Nanobody design against an XRE family transcriptional regulator

The nanobody covers a mostly helical surface on an XRE family transcriptional regulator from Eubacteriales. Aliphatic and aromatic side chains share this surface with polar and charged ones, some of them on adjoining loops.

Target sequence: MKKAKSTGELTNAIIQTTDIKGYISDNDKEFIHKPFHTILMDIIVEKDLDNKDVIEKSSLNRVYFYHLLSGKRKPSRNKVIQLAFGLGLDLDETQQLLKISRMKELYSKLKRDAIIIYAISNKMSLVEAEILLEEEDAEIICT

Starting nanobody: EVQLVESGGGVVQPGGSLRLSCVASRIFDDDNLMAWYRQTPGNQRDWLATIDDDGDTSYADSVKGRFTVSRDNAKNTVYLQMNSLRPEDTALYYCRDWMDSYWGQGTLVTVSS

A model of the two together, with the target as the first chain:
């Protein structure tokens, strides 16, 4: 039942330390070491997803999708959001993927993001989310 | 329907080398992406290396400099050359063809003194 240290615990330890080099050495395993393409591969494997289905549901170009898997390309924020739909991620998983990708998380006080949060939380397709965005005069995801 | 057959596993001493092979039943094409994974009991499969259709490779930090992935498209085969093996490299090794989402049955590598 022992859990990894929370982000808050790590932040407090960083604030408190007088020896940042010692902290870094002692806490190396807590740092994120995985590149985006390995995280994407891990999700597909863990959820036992079919690549053709992921491509279709994310509305990504097939060649582009393989370049994301190989690490030749890094996605934009909109592409990470498309992947969230294609991978069938819930909101927590989507926010984590955005964070790891160094993208702004979806923020409920921004209308466009609120619509996307709603769509993901209600298990809507990307197509359905795009329709809702367009109805509310918000920028669509697939441009 | 696509079959992947890994081979080349065995028992080796620390510091030793092994070369794994993965033979596919279908011809590799322009968008082929092959990867090697390993798994210890009770854990998820860990990614090790990837090779794409252009021959570009990438590696996990834990194996970079020790493992080399290569391919022979004429034989529909991908290789994993493993050098400087350590006891923590003991695992069941799998290849994956990202076109067909299939795994091979795995080949066991044991590194023990």
């Amino acid at each position: 039942m022992k859990k990894a240290k929370s982000t808050g615990e790590l932040t407090n330890a960083i604030i408190q330390t007088t020896d940042i080099k010692g902290y870094i050495s002692d806490n190396d395993k807590e740092f994120i070491h995985k590149p985006f393409h390995t995280i994407l591969m891990d999700i597909i494997v863990e959820k036992d997803l079919d690549n053709k289905d992921v491509i279709e549901k994310s509305s990504l170009n097939r060649v582009y999708f393989y370049h994301l898997l190989s690490g030749k390309r890094k996605p934009s924020r909109n592409k990470v959001i498309q992947l969230a739909f294609g991978l069938g991620l819930d909101l927590d998983e989507t926010q984590q993927l955005l964070k790891i990708s160094r993208m702004k998380e979806l923020y409920s006080k921004l209308k466009r993001d609120a619509i996307i949060i709603y769509a993901i939380s209600n298990k809507m397709s990307l197509v359905e989310a795009e329709i809702l965005l367009e109805e509310e005069d918000a920028e669509i995801i697939c441009t | 329907e696509v079959q992947l057959v890994e081979s080349g596993g065995g028992v080796v001493q620390p510091g030793g080398s092994l070369r794994l092979s993965c033979v596919a039943s279908r011809i590799f094409d322009d968008d082929n992406l092959m990867a090697w994974y390993r798994q210890t009991p009770g854990n998820q499969r860990d990614w090790l290396a990837t090779i794409d259709d252009d021959g570009d490779t990438s590696y996990a930090d834990s194996v970079k400099g020790r493992f080399t992935v290569s391919r022979d498209n004429a034989k529909n085969t991908v290789y994993l050359q493993m050098n400087s093996l350590r006891p923590e490299d003991t695992a069941l090794y799998y290849c994956r063809d990202w076109m067909d989402s299939y795994w091979g049955q795995g080949t066991l590598v044991t590194v023990s003194s």

All structures and outcomes here are computed rather than measured, with each effect judged by comparing predicted interfaces. Every mutant is made from the best design so far, called the working design, and compared with it. At first this is the starting nanobody, which cannot be placed on the target with confidence.

1. D31G in CDR1 and D54E in CDR2 are together predicted to be about neutral. The binder's Gly31 only grazes target Arg62 and Tyr66, while its Glu54 forms a salt bridge with target Lys72. The charge pairing is reasonable, but there are no reliable starting contacts to compare it with. Neither change is kept.

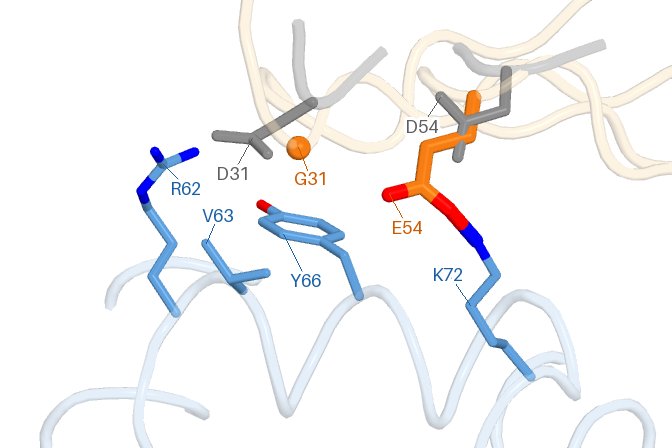
D31G and D54E near target Arg62, Val63, Tyr66 and Lys72, with old side chains gray, new ones orange and target residues blue. Each close-up shows one of several predicted models, with close polar atoms joined by dashes; a bond that most other predictions lack is treated as absent in the text.

2. With D31L in CDR1 and S58F in CDR2, predicted binding is improved. The nanobody now has a defined position, with its Leu31 against target Tyr66 and its Phe58 across target Ser70, Gly71 and Lys72. Both changes replace a small polar side chain with a larger nonpolar one that can bury more surface, and either could be responsible. Both enter the working design.

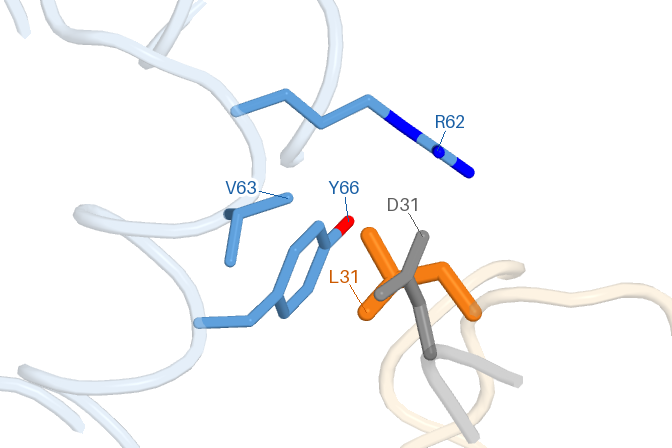
D31L beside target Arg62, Val63 and Tyr66.

3. The pair L31T and F58Y is predicted to be deleterious. Binder Leu31 had covered target Tyr66 and binder Phe58 the stretch from target Ser70 to Lys72, but the mutant cannot be placed reliably. Each change introduces a hydroxyl, which may be costly to bury, and threonine also has less reach than leucine. The working design stays as it is.

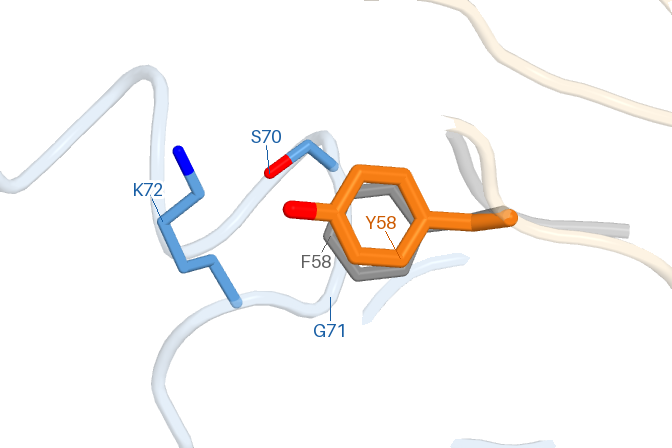
F58Y beside target Ser70, Gly71 and Lys72.

4. W98Y, in CDR3, is predicted to be severely damaging. The binder's Trp98 lies on a hydrophobic patch formed by target Met41, Ile44, Val45 and Leu69, with a backbone hydrogen bond to target Asn51. With tyrosine, no dependable complex emerges. A plausible reason is that this patch offers the tyrosine hydroxyl no partner. The change is dropped.

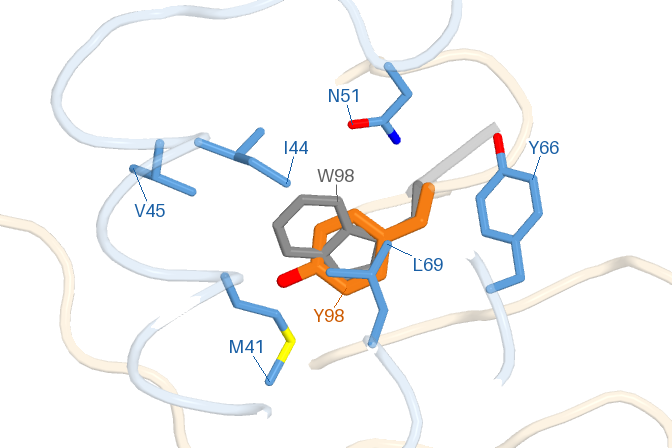
W98Y among target Met41, Ile44, Val45, Asn51, Tyr66 and Leu69.

5. Predicted binding is reduced by F58L in CDR2 combined with R96Y in CDR3. Binder Leu58 keeps target Ser70 and reaches His37, but gives up Gly71 and Lys72. Binder position 96 remains peripheral, brushing target Asn51 in place of Ile44 and Val45. Elsewhere, binder Tyr37 meets target Val45 and binder Ser101 hydrogen bonds to the backbone of target Asn51. These gains apparently do not compensate, and neither change is retained.

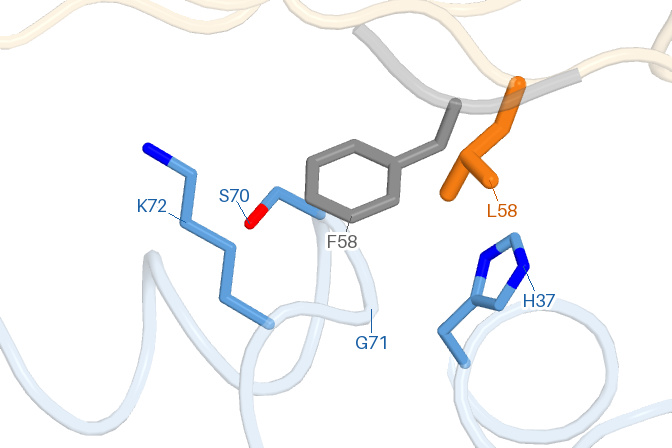
F58L with target His37, Ser70, Gly71 and Lys72.

6. W98F, in CDR3, is predicted to be strongly beneficial. Like the tryptophan, binder Phe98 covers target Met41, Ile44, Val45 and Leu69 and makes a backbone bond to Asn51. The differences lie elsewhere: binder Tyr37 meets target Val45, and binder Asp53 gains backbone and side-chain hydrogen bonds to target Tyr66. Meanwhile binder Trp47 leaves target His37, and binder Phe58 leaves target Ser70 and Gly71. A smaller ring without tyrosine's hydroxyl may let the whole nanobody seat better. Phe98 joins the working design.

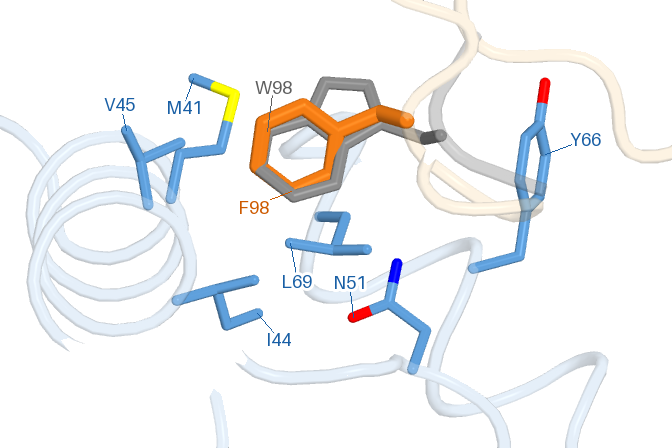
W98F among target Met41, Ile44, Val45, Asn51, Tyr66 and Leu69.

7. The CDR1 change L33I greatly reduces predicted binding. Binder Leu33 rests against target Leu69 and Ser70, whereas the isoleucine mutant has no trustworthy placement. The two side chains match in size and are both hydrophobic, so shape is the likely cause: branching next to the backbone may crowd neighbours or alter the loop. Leucine stays.

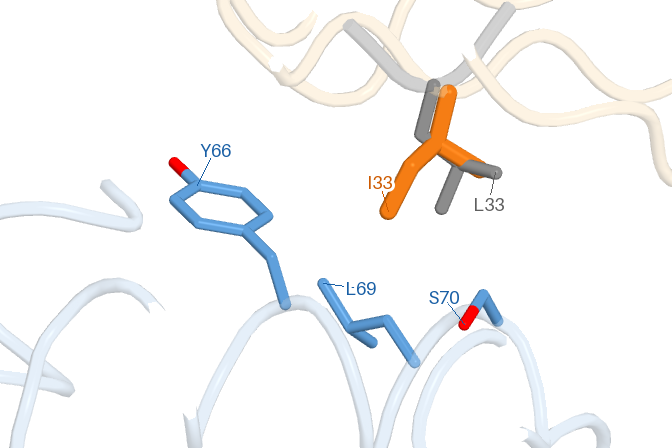
L33I next to target Tyr66, Leu69 and Ser70.

8. D56E in CDR2, together with F98W in CDR3, is predicted to be highly deleterious. Binder Asp56 had a salt bridge to target Lys72, which the longer glutamate hardly contacts and binder Asp53 now pairs with. Trp98 keeps the hydrophobic patch and adds a backbone bond to target Tyr66. However, binder Asp53 loses its own backbone bond to that tyrosine, and binder Leu31 leaves target Arg62 and Tyr66. Mutant 6 suggests that tryptophan explains much of the loss. Both changes are discarded.

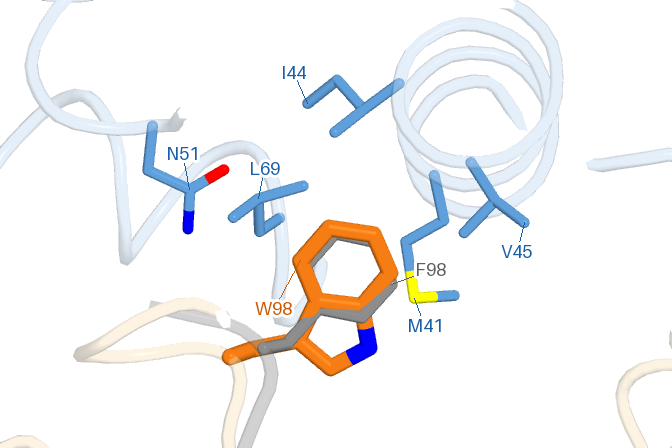
F98W with target Met41, Ile44, Val45, Asn51 and Leu69.

9. D56T, in CDR2, leaves predicted binding essentially unchanged. Threonine makes no consistent contact, so the salt bridge from this position to target Lys72 disappears, and binder Leu31 also parts from target Arg62. Binder Asp53 takes up the lysine, which suggests that neighbouring acidic residues can stand in for Asp56. The working design keeps its aspartate.

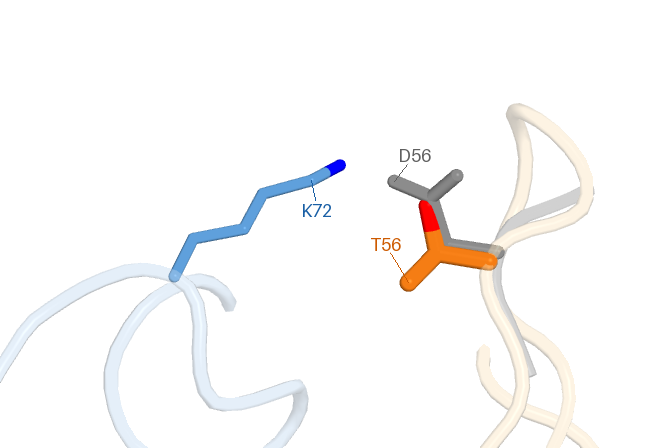
D56T near target Lys72.

10. D53F, also in CDR2, is predicted to be very damaging. Binder Asp53 lies against target Tyr66 and holds it through backbone and side-chain hydrogen bonds, while phenylalanine finds no lasting contact. Binder Leu31, Tyr37 and Asp56 also lose target Arg62, Val45 and Lys72, respectively. The position seems to need a compact hydrogen bond acceptor, and the change is rejected.

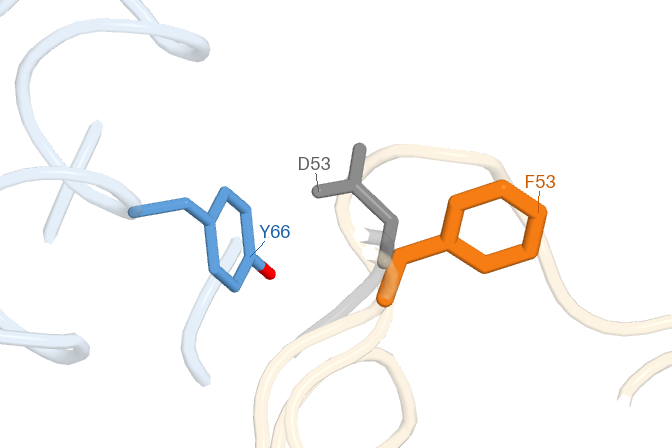
D53F beside target Tyr66.

11. Predicted binding is sharply reduced when CDR3 carries M99Q and S101P. Binder Met99 spans target Arg62, Phe65 and Tyr66, of which the more polar glutamine keeps only Tyr66. Proline cannot donate the hydrogen bond that binder Ser101 makes to the backbone of target Asn51, and merely skims target Leu49. Binder Asp53 also trades its hydrogen bonds to target Tyr66 for a salt bridge with Lys72. Either change could be at fault, and neither is kept.

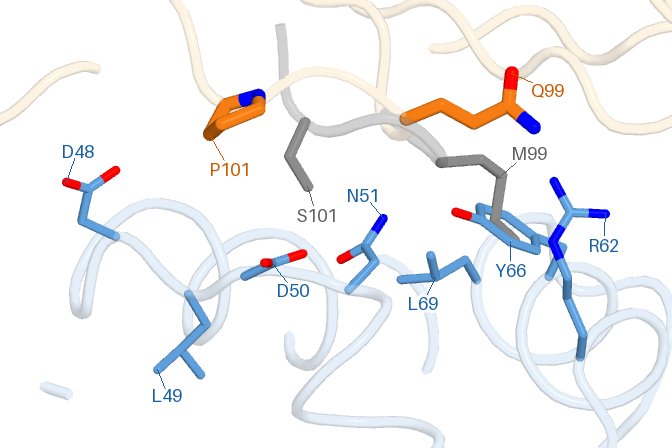
M99Q and S101P with target Leu49, Asn51, Arg62, Tyr66 and their neighbours.

12. The CDR2 change D52W is predicted to be strongly deleterious. Binder Asp52 forms a salt bridge with target Lys72, and with tryptophan the nanobody's position becomes uncertain. The cause may be the lost charge, the much greater bulk or both. Asp52 remains.

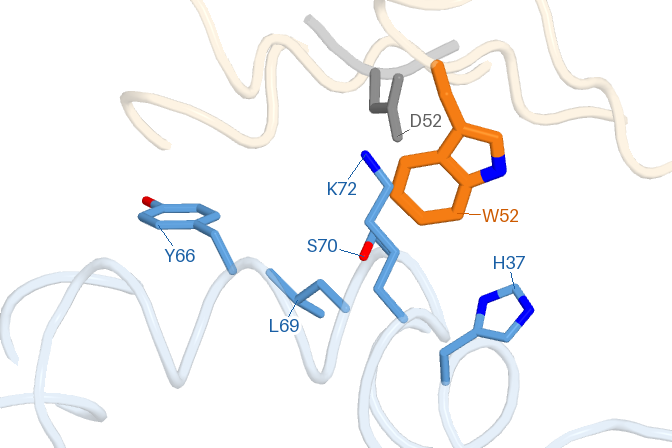
D52W with target His37, Tyr66, Leu69, Ser70 and Lys72.

13. Combining F98W and M99I in CDR3 reduces predicted binding. Trp98 reproduces the contacts of Phe98, but the shorter, branched Ile99 reaches only target Tyr66, giving up Arg62 and Phe65. Binder Leu31 and Tyr37 lose target Val63 and Val45, and binder Asp53 loses its backbone bond to target Tyr66. New contacts from binder Trp47, Phe58 and Ser101 to target His37, Gly71 and Asn51, respectively, appear insufficient. Tryptophan is already unfavorable alone, so the effect of isoleucine is unresolved. The pair is dropped.

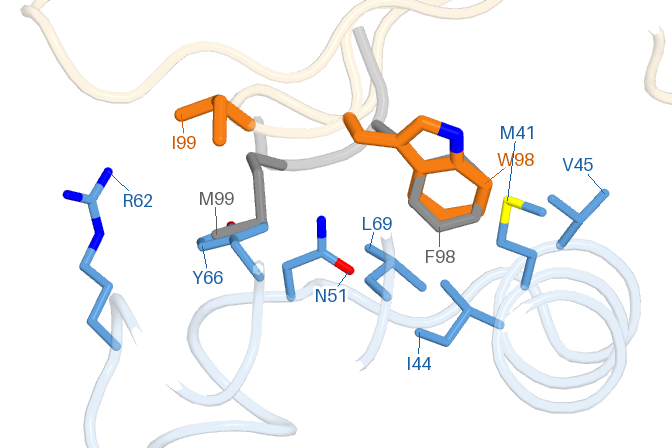
F98W and M99I among target Met41, Ile44, Val45, Asn51, Arg62, Tyr66 and Leu69.

14. R96M and S101Q, both in CDR3, are predicted to be advantageous. Binder Arg96 had only glancing contact with target Ile44, Val45 and Leu49, and methionine has none that persists. Where Ser101 bonded to the backbone of target Asn51, Gln101 hydrogen bonds to the backbones of target Leu49 and Asn51 and to the Asn51 side chain, while lying against Asp50 and Asn51. Binder Asp53 also replaces Asp56 at target Lys72. Glutamine's longer reach is an attractive explanation, though removing the arginine may also help. Both changes are carried forward.

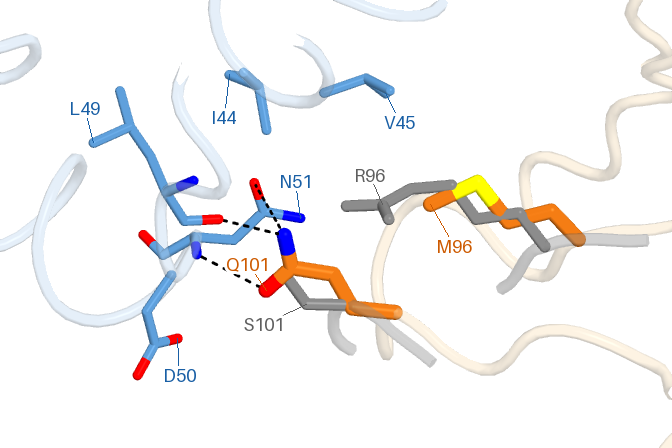
S101Q and R96M near target Ile44, Val45, Leu49, Asp50 and Asn51.

15. In CDR1, L31D with L33F is predicted to be severely damaging. Binder position 31 exchanges nonpolar contact with target Val63 and Tyr66 for a salt bridge with Arg62. Phe33 meets the same target residues as leucine: Tyr66, Leu69 and Ser70. Binder Phe58 regains target Ser70 and Gly71, but binder Asn32 loses its backbone bond to target Tyr66, and binder Trp47 and Thr50 leave target Met41. This pattern suggests a shifted interface, which cannot be assigned to one change. Both leucines stay.

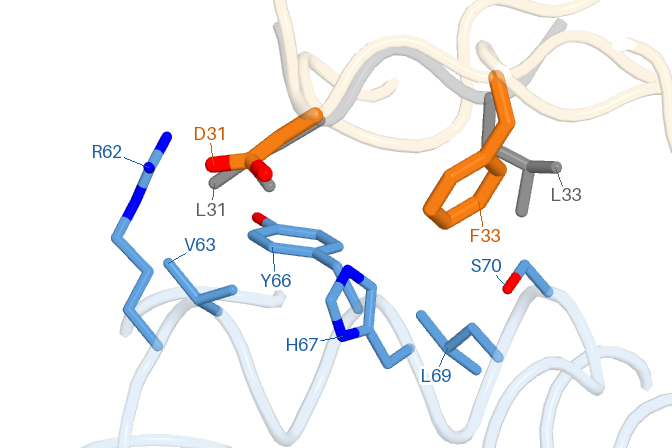
L33F and L31D beside target Arg62, Val63, Tyr66, His67, Leu69 and Ser70.

16. With L31D in CDR1 and F98W in CDR3, predicted binding is reduced. Binder Asp31 still touches target Tyr66 but no longer Val63, and Trp98 retains the contacts of Phe98. Binder Asn32 loses its backbone bond to target Tyr66, binder Asp53 no longer lies against that ring, and binder Met99 leaves target Phe65. A looser fit around these aromatics may explain the result, although the aspartate's share is unknown. Neither change is adopted.

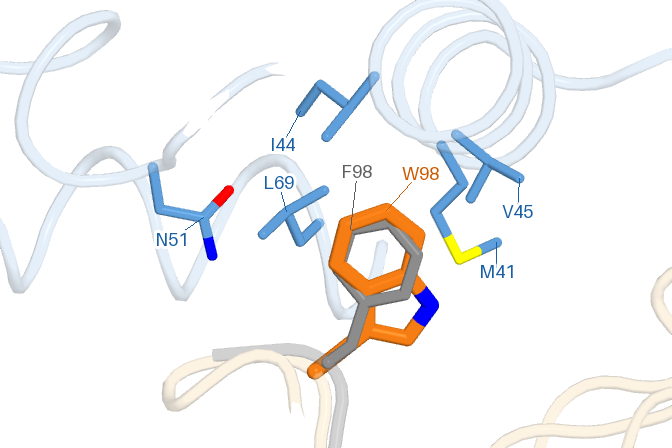
F98W against target Met41, Ile44, Val45, Asn51 and Leu69.

The best design overall is mutant 14, which carries D31L, S58F, R96M, W98F and S101Q. Its predicted binding is greatly improved over the start, and its interface is modelled with confidence.

Final nanobody: EVQLVESGGGVVQPGGSLRLSCVASRIFDDLNLMAWYRQTPGNQRDWLATIDDDGDTFYADSVKGRFTVSRDNAKNTVYLQMNSLRPEDTALYYCMDFMDQYWGQGTLVTVSS

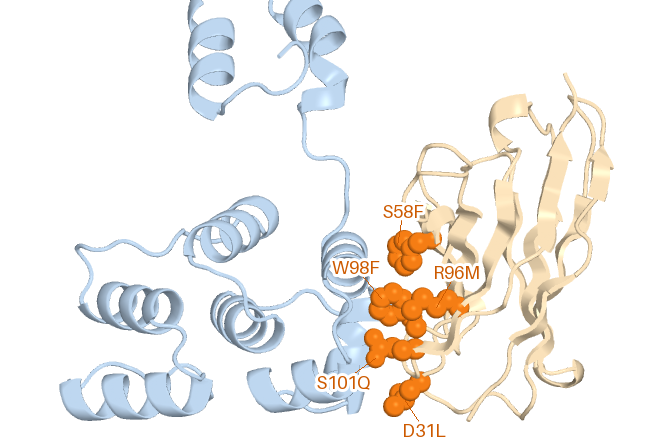
The final complex, with the target pale blue, the binder pale orange and side chains that differ from the start as orange spheres.

The predictions favor a binder that puts phenylalanine at position 98 on the target's Met41, Ile44, Val45 and Leu69 patch, flanked by its own Trp47, Thr50 and Trp103. They also favor surrounding target Tyr66 with binder Leu31, Leu33 and Met99, with hydrogen bonds from binder Asn32 and Asp53. At the polar edges, binder Asp52, Asp53 and Asp54 pair with target Lys72, binder Asp100 pairs with target Arg62, and binder Gln101 bonds to target Leu49 and Asn51. Binder Phe58 rests on target His37.

Single changes support the binder's Phe98, Leu33, Asp52 and Asp53, whereas the case for Leu31, Phe58, Met96, Met99 and Gln101 rests on paired changes. Position 56 tolerates threonine. The predictions argue against tyrosine or tryptophan at 98, isoleucine at 33 and bulky aromatics at 52 or 53, and, less certainly, against polar side chains at 31 or 99 and proline at 101.